# Fitting a nanobody to a thioredoxin domain-containing protein

How does a binder grip a surface where leucines lie among amides, hydroxyls and charges? Covering hydrocarbon is favourable, but each polar group buried alongside it needs a partner to replace lost water. That is the problem posed by a patch of helices and loops on our target, a thioredoxin domain-containing protein from the Parcubacteria group.

Target sequence: MNYKTRQLLKRGGFLVGFGLLIFVIYWTSQSLSKLQDSTSGGLIPKESVATLVEYSDFQCPACGLYYPFVKQLKEEMGDKLAVVYKHFPLRTIHKNADLAARASEAARLQGRFWEMHNMIFEKQKEWSDSDQVLSLMTAYAVSLRIDQDRFLADINSNTARDRIDNDYQEGMRLGVRGTPTFFLNGKKIINPRSYDEFKSIVEQSIRR

Starting nanobody: EVQLVESGGGLVQAGGSLRLSCVASGIDISSNELAWYRQPPGNERDWVATISSTGTYYADSVKGRFTVSRDNAKNTLYLQMNSLEPEDTATYYCWDVTYDIWGQGTLVTVSS

Predicted complex (target, then binder):
Amino acid sequence: MNYKTRQLLKRGGFLVGFGLLIFVIYWTSQSLSKLQDSTSGGLIPKESVATLVEYSDFQCPACGLYYPFVKQLKEEMGDKLAVVYKHFPLRTIHKNADLAARASEAARLQGRFWEMHNMIFEKQKEWSDSDQVLSLMTAYAVSLRIDQDRFLADINSNTARDRIDNDYQEGMRLGVRGTPTFFLNGKKIINPRSYDEFKSIVEQSIRR
Amino acid sequence: EVQLVESGGGLVQAGGSLRLSCVASGIDISSNELAWYRQPPGNERDWVATISSTGTYYADSVKGRFTVSRDNAKNTLYLQMNSLEPEDTATYYCWDVTYDIWGQGTLVTVSS
């Protein structure tokens, strides 16, 4: 085996090594990017605090019933609880769930995700069975000082669609089959039957 | 089968007019929310106009130049486009919001 052939084998091994390293870096980078994109505002609390993740559907009646509990937890716990909303629209049974999810993401692009999220749930009975859902979501957005033209463009953007699809696929991989599904510190919980039960579980996880 | 089919696109000089049609089959659009969107070359779809039970609504860039209407007898949505500008060059789509159905689009090219 001559010098030229040995050099080619070393270069081939080196290129395969670079390819594997680049692939690992790419996969790691994509995994980290997905984690950052899936968190509200990109903030992940320290170990001494709790994270509540909700896989939810804006048109789901049960999600509407849990909405006041989650809102009150956010208000009472402050920085001790990170609340993460993940889209899980049940498109086959909830005709308007996908459009509502896209409306919340269009609001996110203008810094108003939580305000829009709250309004969509608070007005669930108004829009849920309406044939005028786009106009209603637009009126909610305008009441929150969201720019209408941007909202209507962004509701059909790739950015909005991709966030919803990524959340949905993540929920499927984690075994989410219905809404709402809650994870507390990465562990699925049985949906609490009262606010006091919900608060107790969350407070215990904050205190360890 | 449910379909939306746009027509009426073409080449027009700046300052000219076109009327786009969106004919629905397999559904009745008379009470539905309907919208026009456009996709300029190399860009995402932008909102143009909406017609709903509460009225008609327009993007700022087309307000006063474009008029959305519907003819329930023909099951057809229209977009009347006047005072066309080169920036209006795009593929125009109709969307039935109620059924979440899109047409295939019609190309409008506005020459300077």
């Amino acid at each position: 085996m001559n010098y030229k052939t040995r050099q080619l084998l070393k270069r081939g091994g080196f290129l395969v090594g670079f390819g594997l390293l680049i692939f690992v870096i790419y996969w790691t980078s994509q995994s980290l990017s997905k984690l950052q994109d899936s968190t509200s505002g990109g903030l992940i609390p320290k170990e001494s605090v709790a994270t509540l993740v909700e896989y939810s559907d804006f048109q789901c009646p049960a999600c509407g019933l849990y909405y006041p509990f989650v809102k009150q937890l956010k208000e009472e716990m402050g920085d001790k609880l990170a609340v993460v909303y993940k889209h899980f629209p049940l498109r086959t049974i909830h005709k308007n769930a996908d459009l509502a999810a896209r409306a919340s993401e269009a609001a996110r692009l203008q810094g108003r995700f939580w305000e829009m999220h709250n309004m969509i749930f608070e007005k669930q009975k108004e829009w849920s069975d309406s044939d005028q859902v786009l106009s209603l979501m637009t009126a909610y957005a305008v009441s929150l000082r969201i720019d209408q033209d941007r909202f209507l463009a962004d509701i059909n953007s790739n950015t909005a669609r991709d966030r919803i699809d990524n959340d949905y696929q993540e929920g499927m991989r984690l075994g989410v089959r219905g809404t709402p599904t809650f994870f507390l510190n990465g562990k699925k919980i049985i949906n609490p039957r009262s606010y006091d039960e919900f608060k107790s579980i969350v407070e215990q996880s904050i205190r360890r | 089968e449910v379909q939306l089919v746009e027509s009426g696109g073409g080449l027009v000089q700046a300052g000219g007019s076109l009327r786009l049609s969106c004919v629905a089959s397999g559904i009745d659009i008379s009470s539905n929310e309907l919208a026009w969107y456009r996709q300029p070359p190399g860009n995402e779809r932008d909102w143009v106009a909406t017609i709903s039970s509460t009225g008609t609504y327009y993007a700022d860039s087309v307000k006063g130049r474009f008029t959305v209407s519907r003819d329930n007898a023909k099951n057809t949505l229209y977009l009347q486009m006047n005072s066309l500008e080169p920036e209006d060059t795009a593929t125009y789509y109709c969307w039935d919001v109620t059924y979440d159905i899109w047409g295939q689009g019609t190309l409008v090219t506005v020459s300077s």

All structures and outcomes here come from computation, not experiment. Residues are numbered sequentially along each chain, without an antibody numbering scheme. Every candidate mutates the current lead, initially the starting nanobody, and is compared with it.

## p.Ser31Arg + p.Val97Phe

Would you expect p.Ser31Arg + p.Val97Phe to destabilise the complex? Yes, it is predicted to be greatly destabilised.

In the current lead, Ser31 in CDR1 hydrogen-bonds through its backbone to target Gln132, and Val97 in CDR3 rests against target Leu134. The candidate cannot be placed reliably. Either larger side chain might crowd the interface.

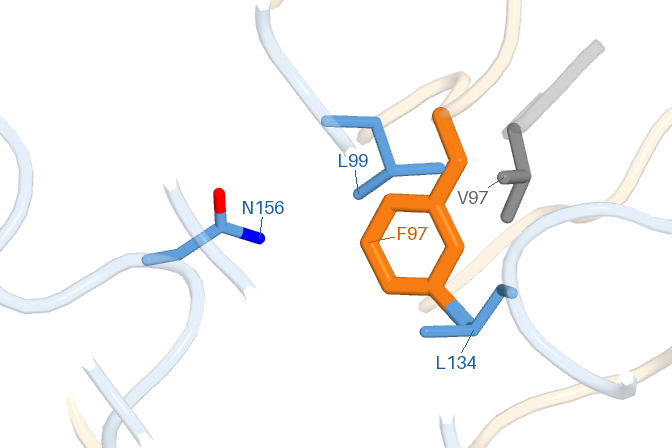
Binder p.Val97Phe is shown with the old side chain gray, the new one orange, and target Leu99, Leu134 and Asn156 blue. The close-ups each come from a single predicted structure, whose polar contacts are dashed; some don't hold up in repeat predictions, and the text doesn't count them.

## p.Ser52Arg + p.Ser53Thr

Does p.Ser52Arg + p.Ser53Thr reduce affinity? Yes, predicted affinity falls steeply.

These CDR2 serines form hydrogen bonds, Ser52 with target Ser135 and Ser53 with target Gln132. No convincing arrangement survives their replacement. Arginine may be too long here, though threonine's extra methyl could also interfere.

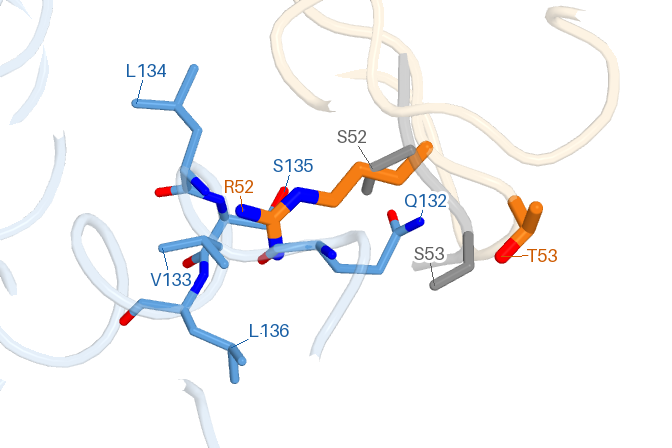
Binder p.Ser52Arg + p.Ser53Thr is overlaid on the earlier pose beside target Gln132 and Ser135.

## p.Glu33Leu + p.Thr54Val

Does binding rise after p.Glu33Leu + p.Thr54Val? No, modelled binding falls sharply.

Binder Glu33 in CDR1 hydrogen-bonds to the target backbone at Val133, Leu134 and Ser135, and to the Ser135 side chain. Binder Thr54 only grazes that serine. Leucine cannot reproduce the carboxylate's bonds, which may explain why the candidate finds no dependable fit.

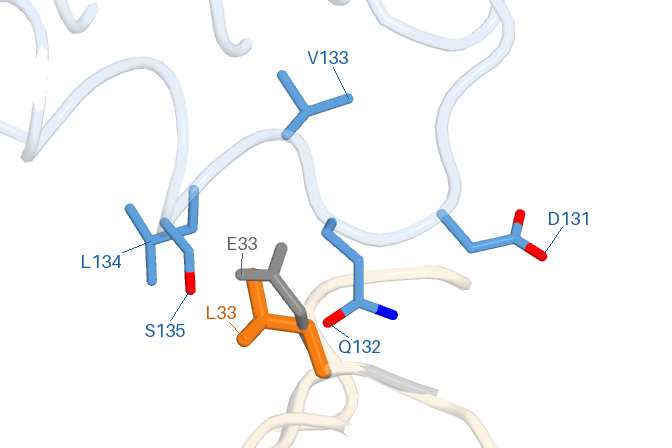
Binder p.Glu33Leu is overlaid on the earlier pose beside target residues Asp131 to Ser135.

## p.Thr54Ser + p.Asp100Thr

Can you tell whether p.Thr54Ser + p.Asp100Thr improves affinity? No improvement is predicted: affinity drops heavily.

Binder Thr54 makes little contact, and binder Asp100 lies near the like-charged target Asp98, so removing its charge looks attractive. Yet the candidate has no reliable placement, a result these contacts do not explain.

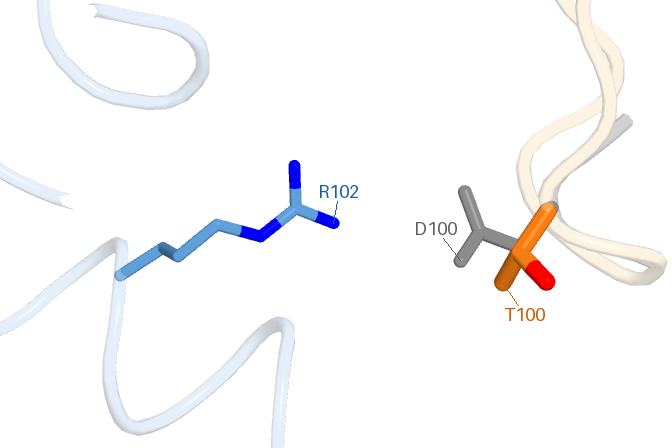
Binder p.Asp100Thr is overlaid on the earlier pose near target Arg102.

## p.Glu33Tyr + p.Ala59Asn

What is the net effect of p.Glu33Tyr + p.Ala59Asn? A large loss in predicted binding.

Binder Ala59 merely brushes target Asp149, whereas binder Glu33 holds several hydrogen bonds. The new complex is too uncertain to inspect, but exchanging that carboxylate for a bulky ring seems the likelier cause.

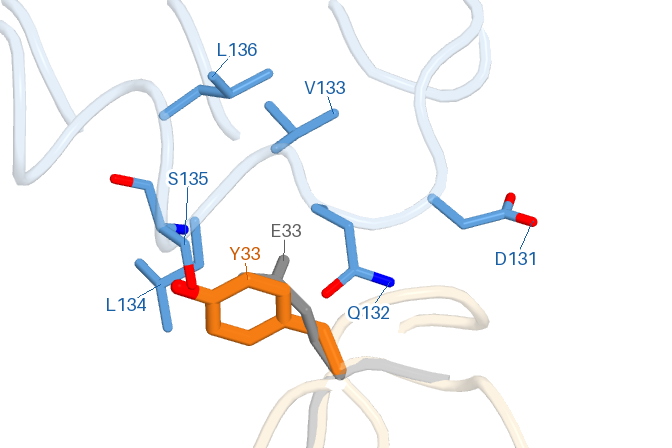
Binder p.Glu33Tyr is overlaid on the earlier pose beside target residues Asp131 to Leu136.

## p.Ser52Ala

What would you predict for target engagement after p.Ser52Ala? The prediction is stronger engagement, and this candidate becomes the current lead.

Alanine gives up the hydrogen bond to target Ser135 and only skims that residue and Gln132. Meanwhile, the binder's framework Trp47 gains contact with target Gln148. Perhaps the serine's bond scarcely repays the cost of taking its hydroxyl out of water.

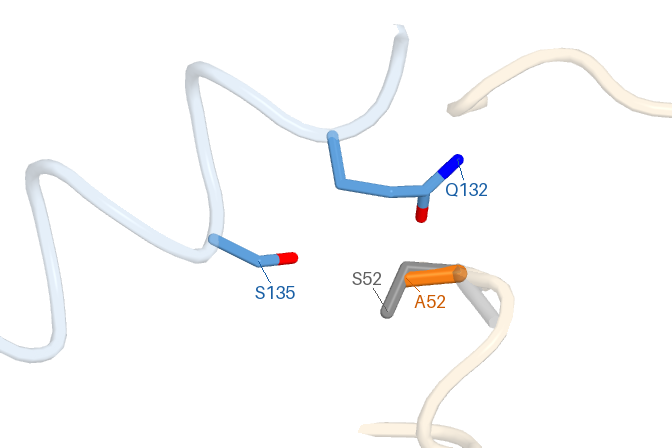
Binder p.Ser52Ala is shown with target Gln132 and Ser135.

## p.Thr50Ala + p.Tyr58Ala

Would you expect p.Thr50Ala + p.Tyr58Ala to destabilise the complex? No, computed stability stays about the same, and the current lead is kept.

Both CDR2 residues are peripheral: Thr50 grazes target Leu134 and Ser135, and Tyr58 grazes target Gln148. Neither alanine keeps a steady contact. Shifts elsewhere may cancel out, as when binder Trp47 trades contact with target Gln148 for a hydrogen bond to target Asp149.

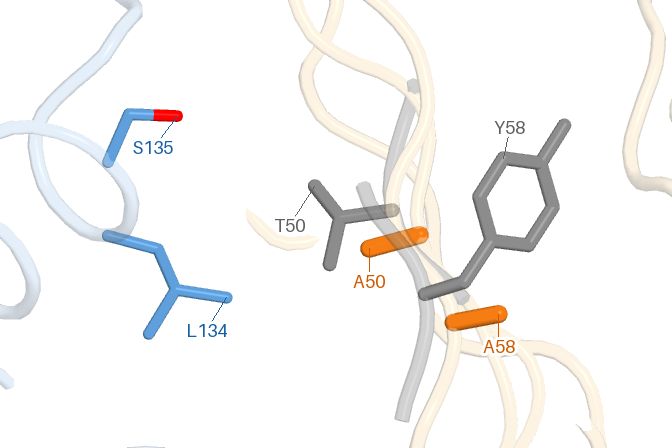
Binder p.Thr50Ala + p.Tyr58Ala is shown with target Leu134 and Ser135.

## p.Ser31Asn + p.Thr98Lys

Does p.Ser31Asn + p.Thr98Lys reduce affinity? No, it raises predicted affinity, and both mutations join Ala52 in the current lead.

Binder Thr98 hydrogen-bonds to the backbone of target Asp131, while the longer, positive lysine forms a salt bridge with its carboxylate. Binder Asn31 makes a backbone hydrogen bond to target Gln132, which Ser31 by this stage only brushes. Charge pairing plausibly helps, but either mutation could supply the gain.

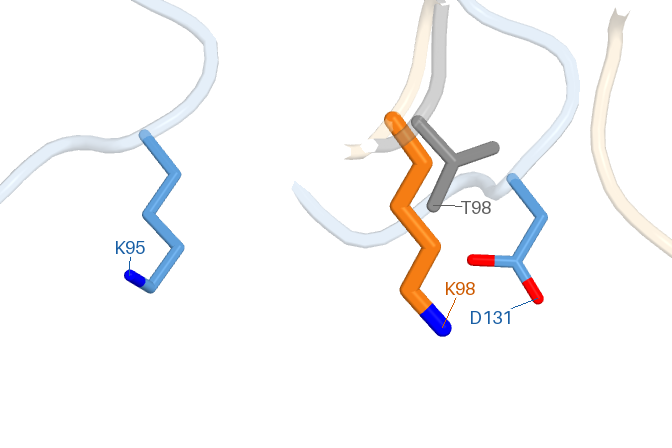
Binder p.Thr98Lys is shown with target Lys95 and Asp131.

## p.Glu33Ile + p.Lys98Glu

Does binding rise after p.Glu33Ile + p.Lys98Glu? No, it is expected to fall a long way.

No credible complex emerges. Isoleucine cannot replace the hydrogen bonds of binder Glu33, and glutamate at binder position 98 would turn attraction to target Asp131 into repulsion. Both may contribute.

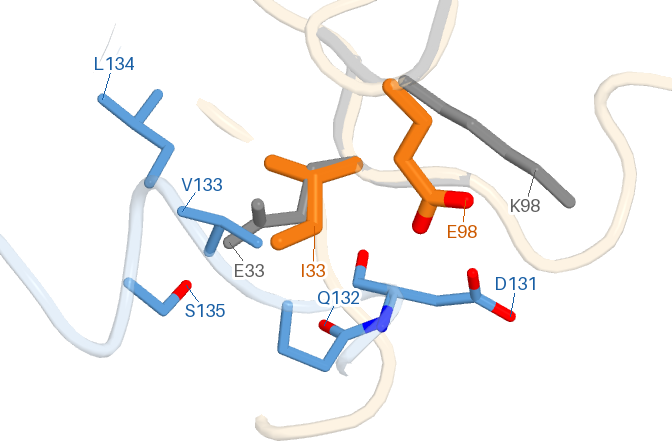
Binder p.Glu33Ile + p.Lys98Glu is overlaid on the earlier pose beside target residues Asp131 to Ser135.

## p.Glu33Tyr

Could p.Glu33Tyr on its own improve affinity? No, predicted affinity drops severely.

This single mutation is enough to leave the binder without a reliable placement. Target Val133, Leu134 and Ser135 begin a helix, where exposed backbone NH groups typically welcome a negative charge. Binder Glu33 probably caps that helix end, a job poorly suited to a large, neutral phenol.

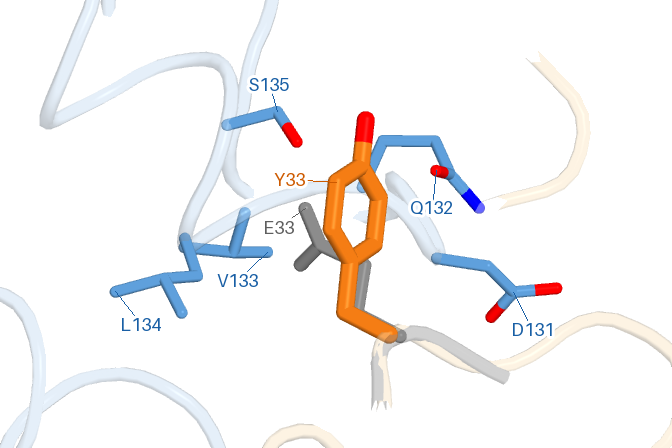
Binder p.Glu33Tyr is overlaid on the earlier pose beside target Val133, Leu134 and Ser135.

## p.Glu33Arg + p.Ser53Asp

What is the net effect of p.Glu33Arg + p.Ser53Asp? A large loss in computed binding.

Arginine would present positive charge to the helix end that glutamate appears to complement. Aspartate also changes the side chain through which binder Ser53 bonds to target Gln132. With no trustworthy structure, their effects cannot be separated.

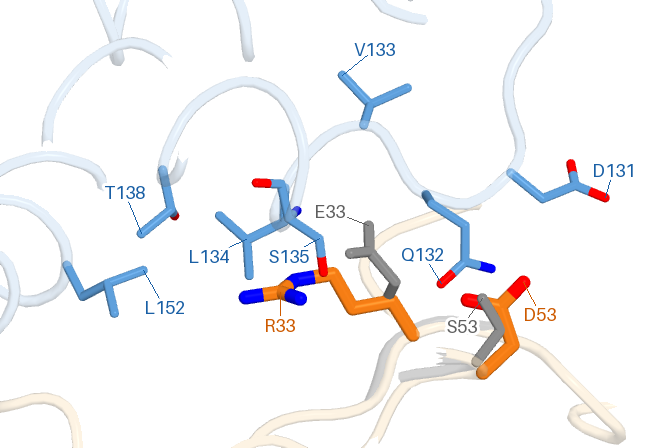
Binder p.Glu33Arg + p.Ser53Asp is overlaid on the earlier pose beside target residues Asp131 to Ser135.

## p.Glu33Phe + p.Ala59Asn

How would you expect p.Glu33Phe + p.Ala59Asn to affect engagement? It is predicted to be much weaker.

Phenylalanine might seem a good neighbour for target Leu134, but it cannot supply glutamate's hydrogen bonds, and no dependable fit is found. The mutation at binder position 59, near target Asp149, again is not isolated.

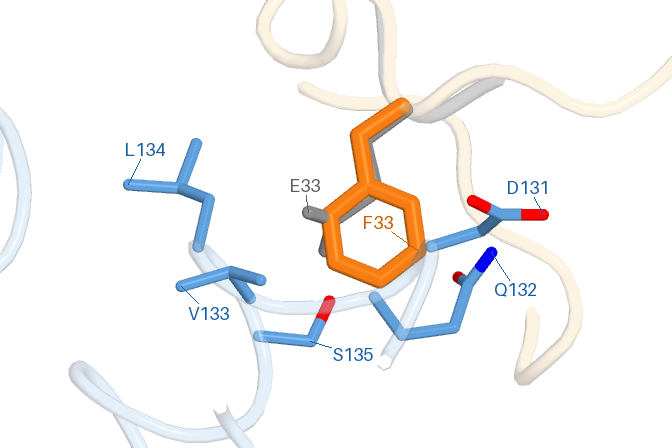
Binder p.Glu33Phe is overlaid on the earlier pose beside target residues Asp131 to Ser135.

## p.Ala52Ser + p.Ser53Gln

Would you expect p.Ala52Ser + p.Ser53Gln to destabilise the complex? No, the modelled complex is stabilised, and both mutations enter the current lead.

The restored binder Ser52 touches target Gln132 and Ser135 lightly, without its original hydrogen bond. Binder Gln53 keeps the backbone bond and packing with target Gln132 but loses serine's side-chain bond. These contacts do not account for the gain.

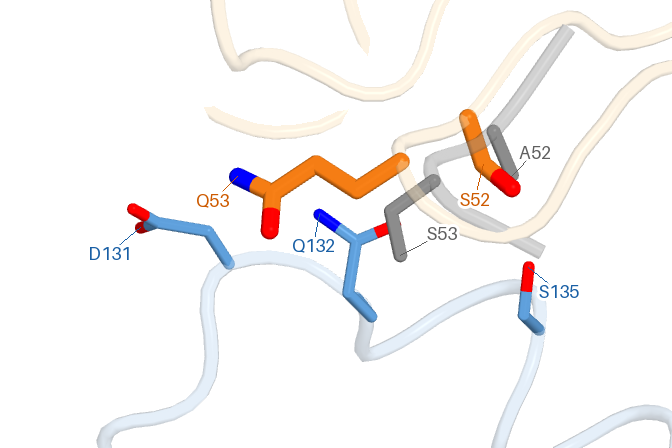
Binder p.Ala52Ser + p.Ser53Gln is shown with target Asp131, Gln132 and Ser135.

## p.Ser52Thr + p.Lys98Thr

Does p.Ser52Thr + p.Lys98Thr reduce affinity? Yes, it greatly reduces predicted affinity.

The salt bridge disappears, leaving binder Thr98 just brushing target Lys95 and Asp131. Binder Thr52 touches as lightly as serine, while neighbouring Gln53 loses its backbone bond to target Gln132. Lost charge pairing, added branching or both may be responsible.

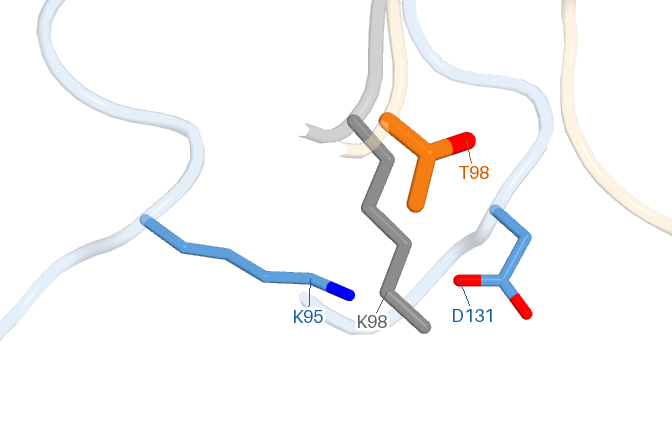
Binder p.Lys98Thr is shown with target Lys95 and Asp131.

## p.Val97Tyr

Does binding rise after p.Val97Tyr? No, computed binding falls sharply.

The binder adopts a different pose. Whereas its Val97 rests on target Leu134, Tyr97 hydrogen-bonds to target Glu105 and lies against target Arg108, Leu109, Thr159, Ala160 and Arg163. The original space is probably too small for an aromatic ring, consistent with the earlier phenylalanine candidate at this position.

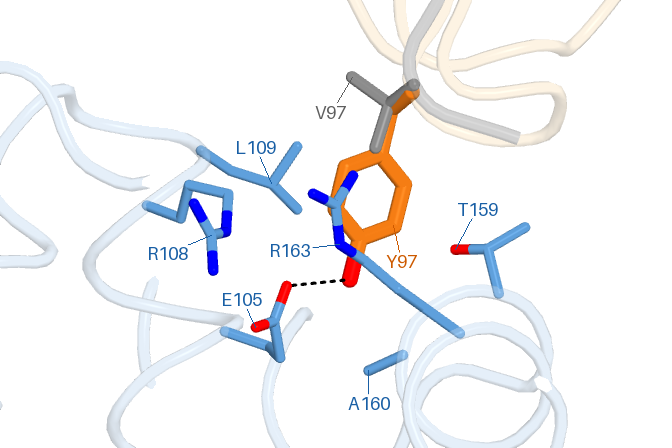
Binder p.Val97Tyr is shown near target Glu105, Arg108 and Arg163, with the old binder overlaid on the new pose.

## What the predictions favour

The best design carries p.Ser31Asn + p.Ser53Gln + p.Thr98Lys. Its interface is confidently modelled, and it is predicted to bind far better than the start.

Final sequence: EVQLVESGGGLVQAGGSLRLSCVASGIDISNNELAWYRQPPGNERDWVATISQTGTYYADSVKGRFTVSRDNAKNTLYLQMNSLEPEDTATYYCWDVKYDIWGQGTLVTVSS

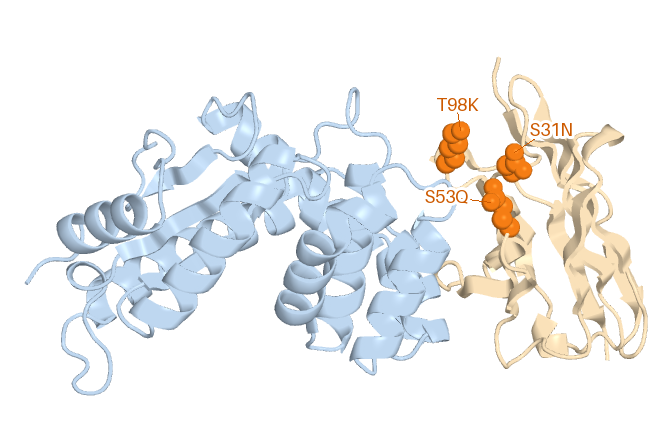
The final complex shows the target in pale blue, the binder in pale orange and the mutated side chains as orange spheres.

The predictions favour glutamate at binder position 33, facing the target backbone from Val133 to Ser135, and compact, nonpolar Val97 against target Leu134. They also favour binder Lys98 opposite target Asp131, with binder Asn31 and Gln53 offering backbone bonds to target Gln132, although none of these three is tested alone. Binder Tyr37, Trp47, Trp95 and Trp102, never varied, supply aromatic packing around target Leu152 and Asn156.

Binder position 52 appears best kept small, as alanine or serine, while positions 50 and 58 tolerate alanine. The models argue against replacing Glu33 or putting an aromatic ring at 97 and, less certainly, against giving up the charge of Lys98 or Asp100.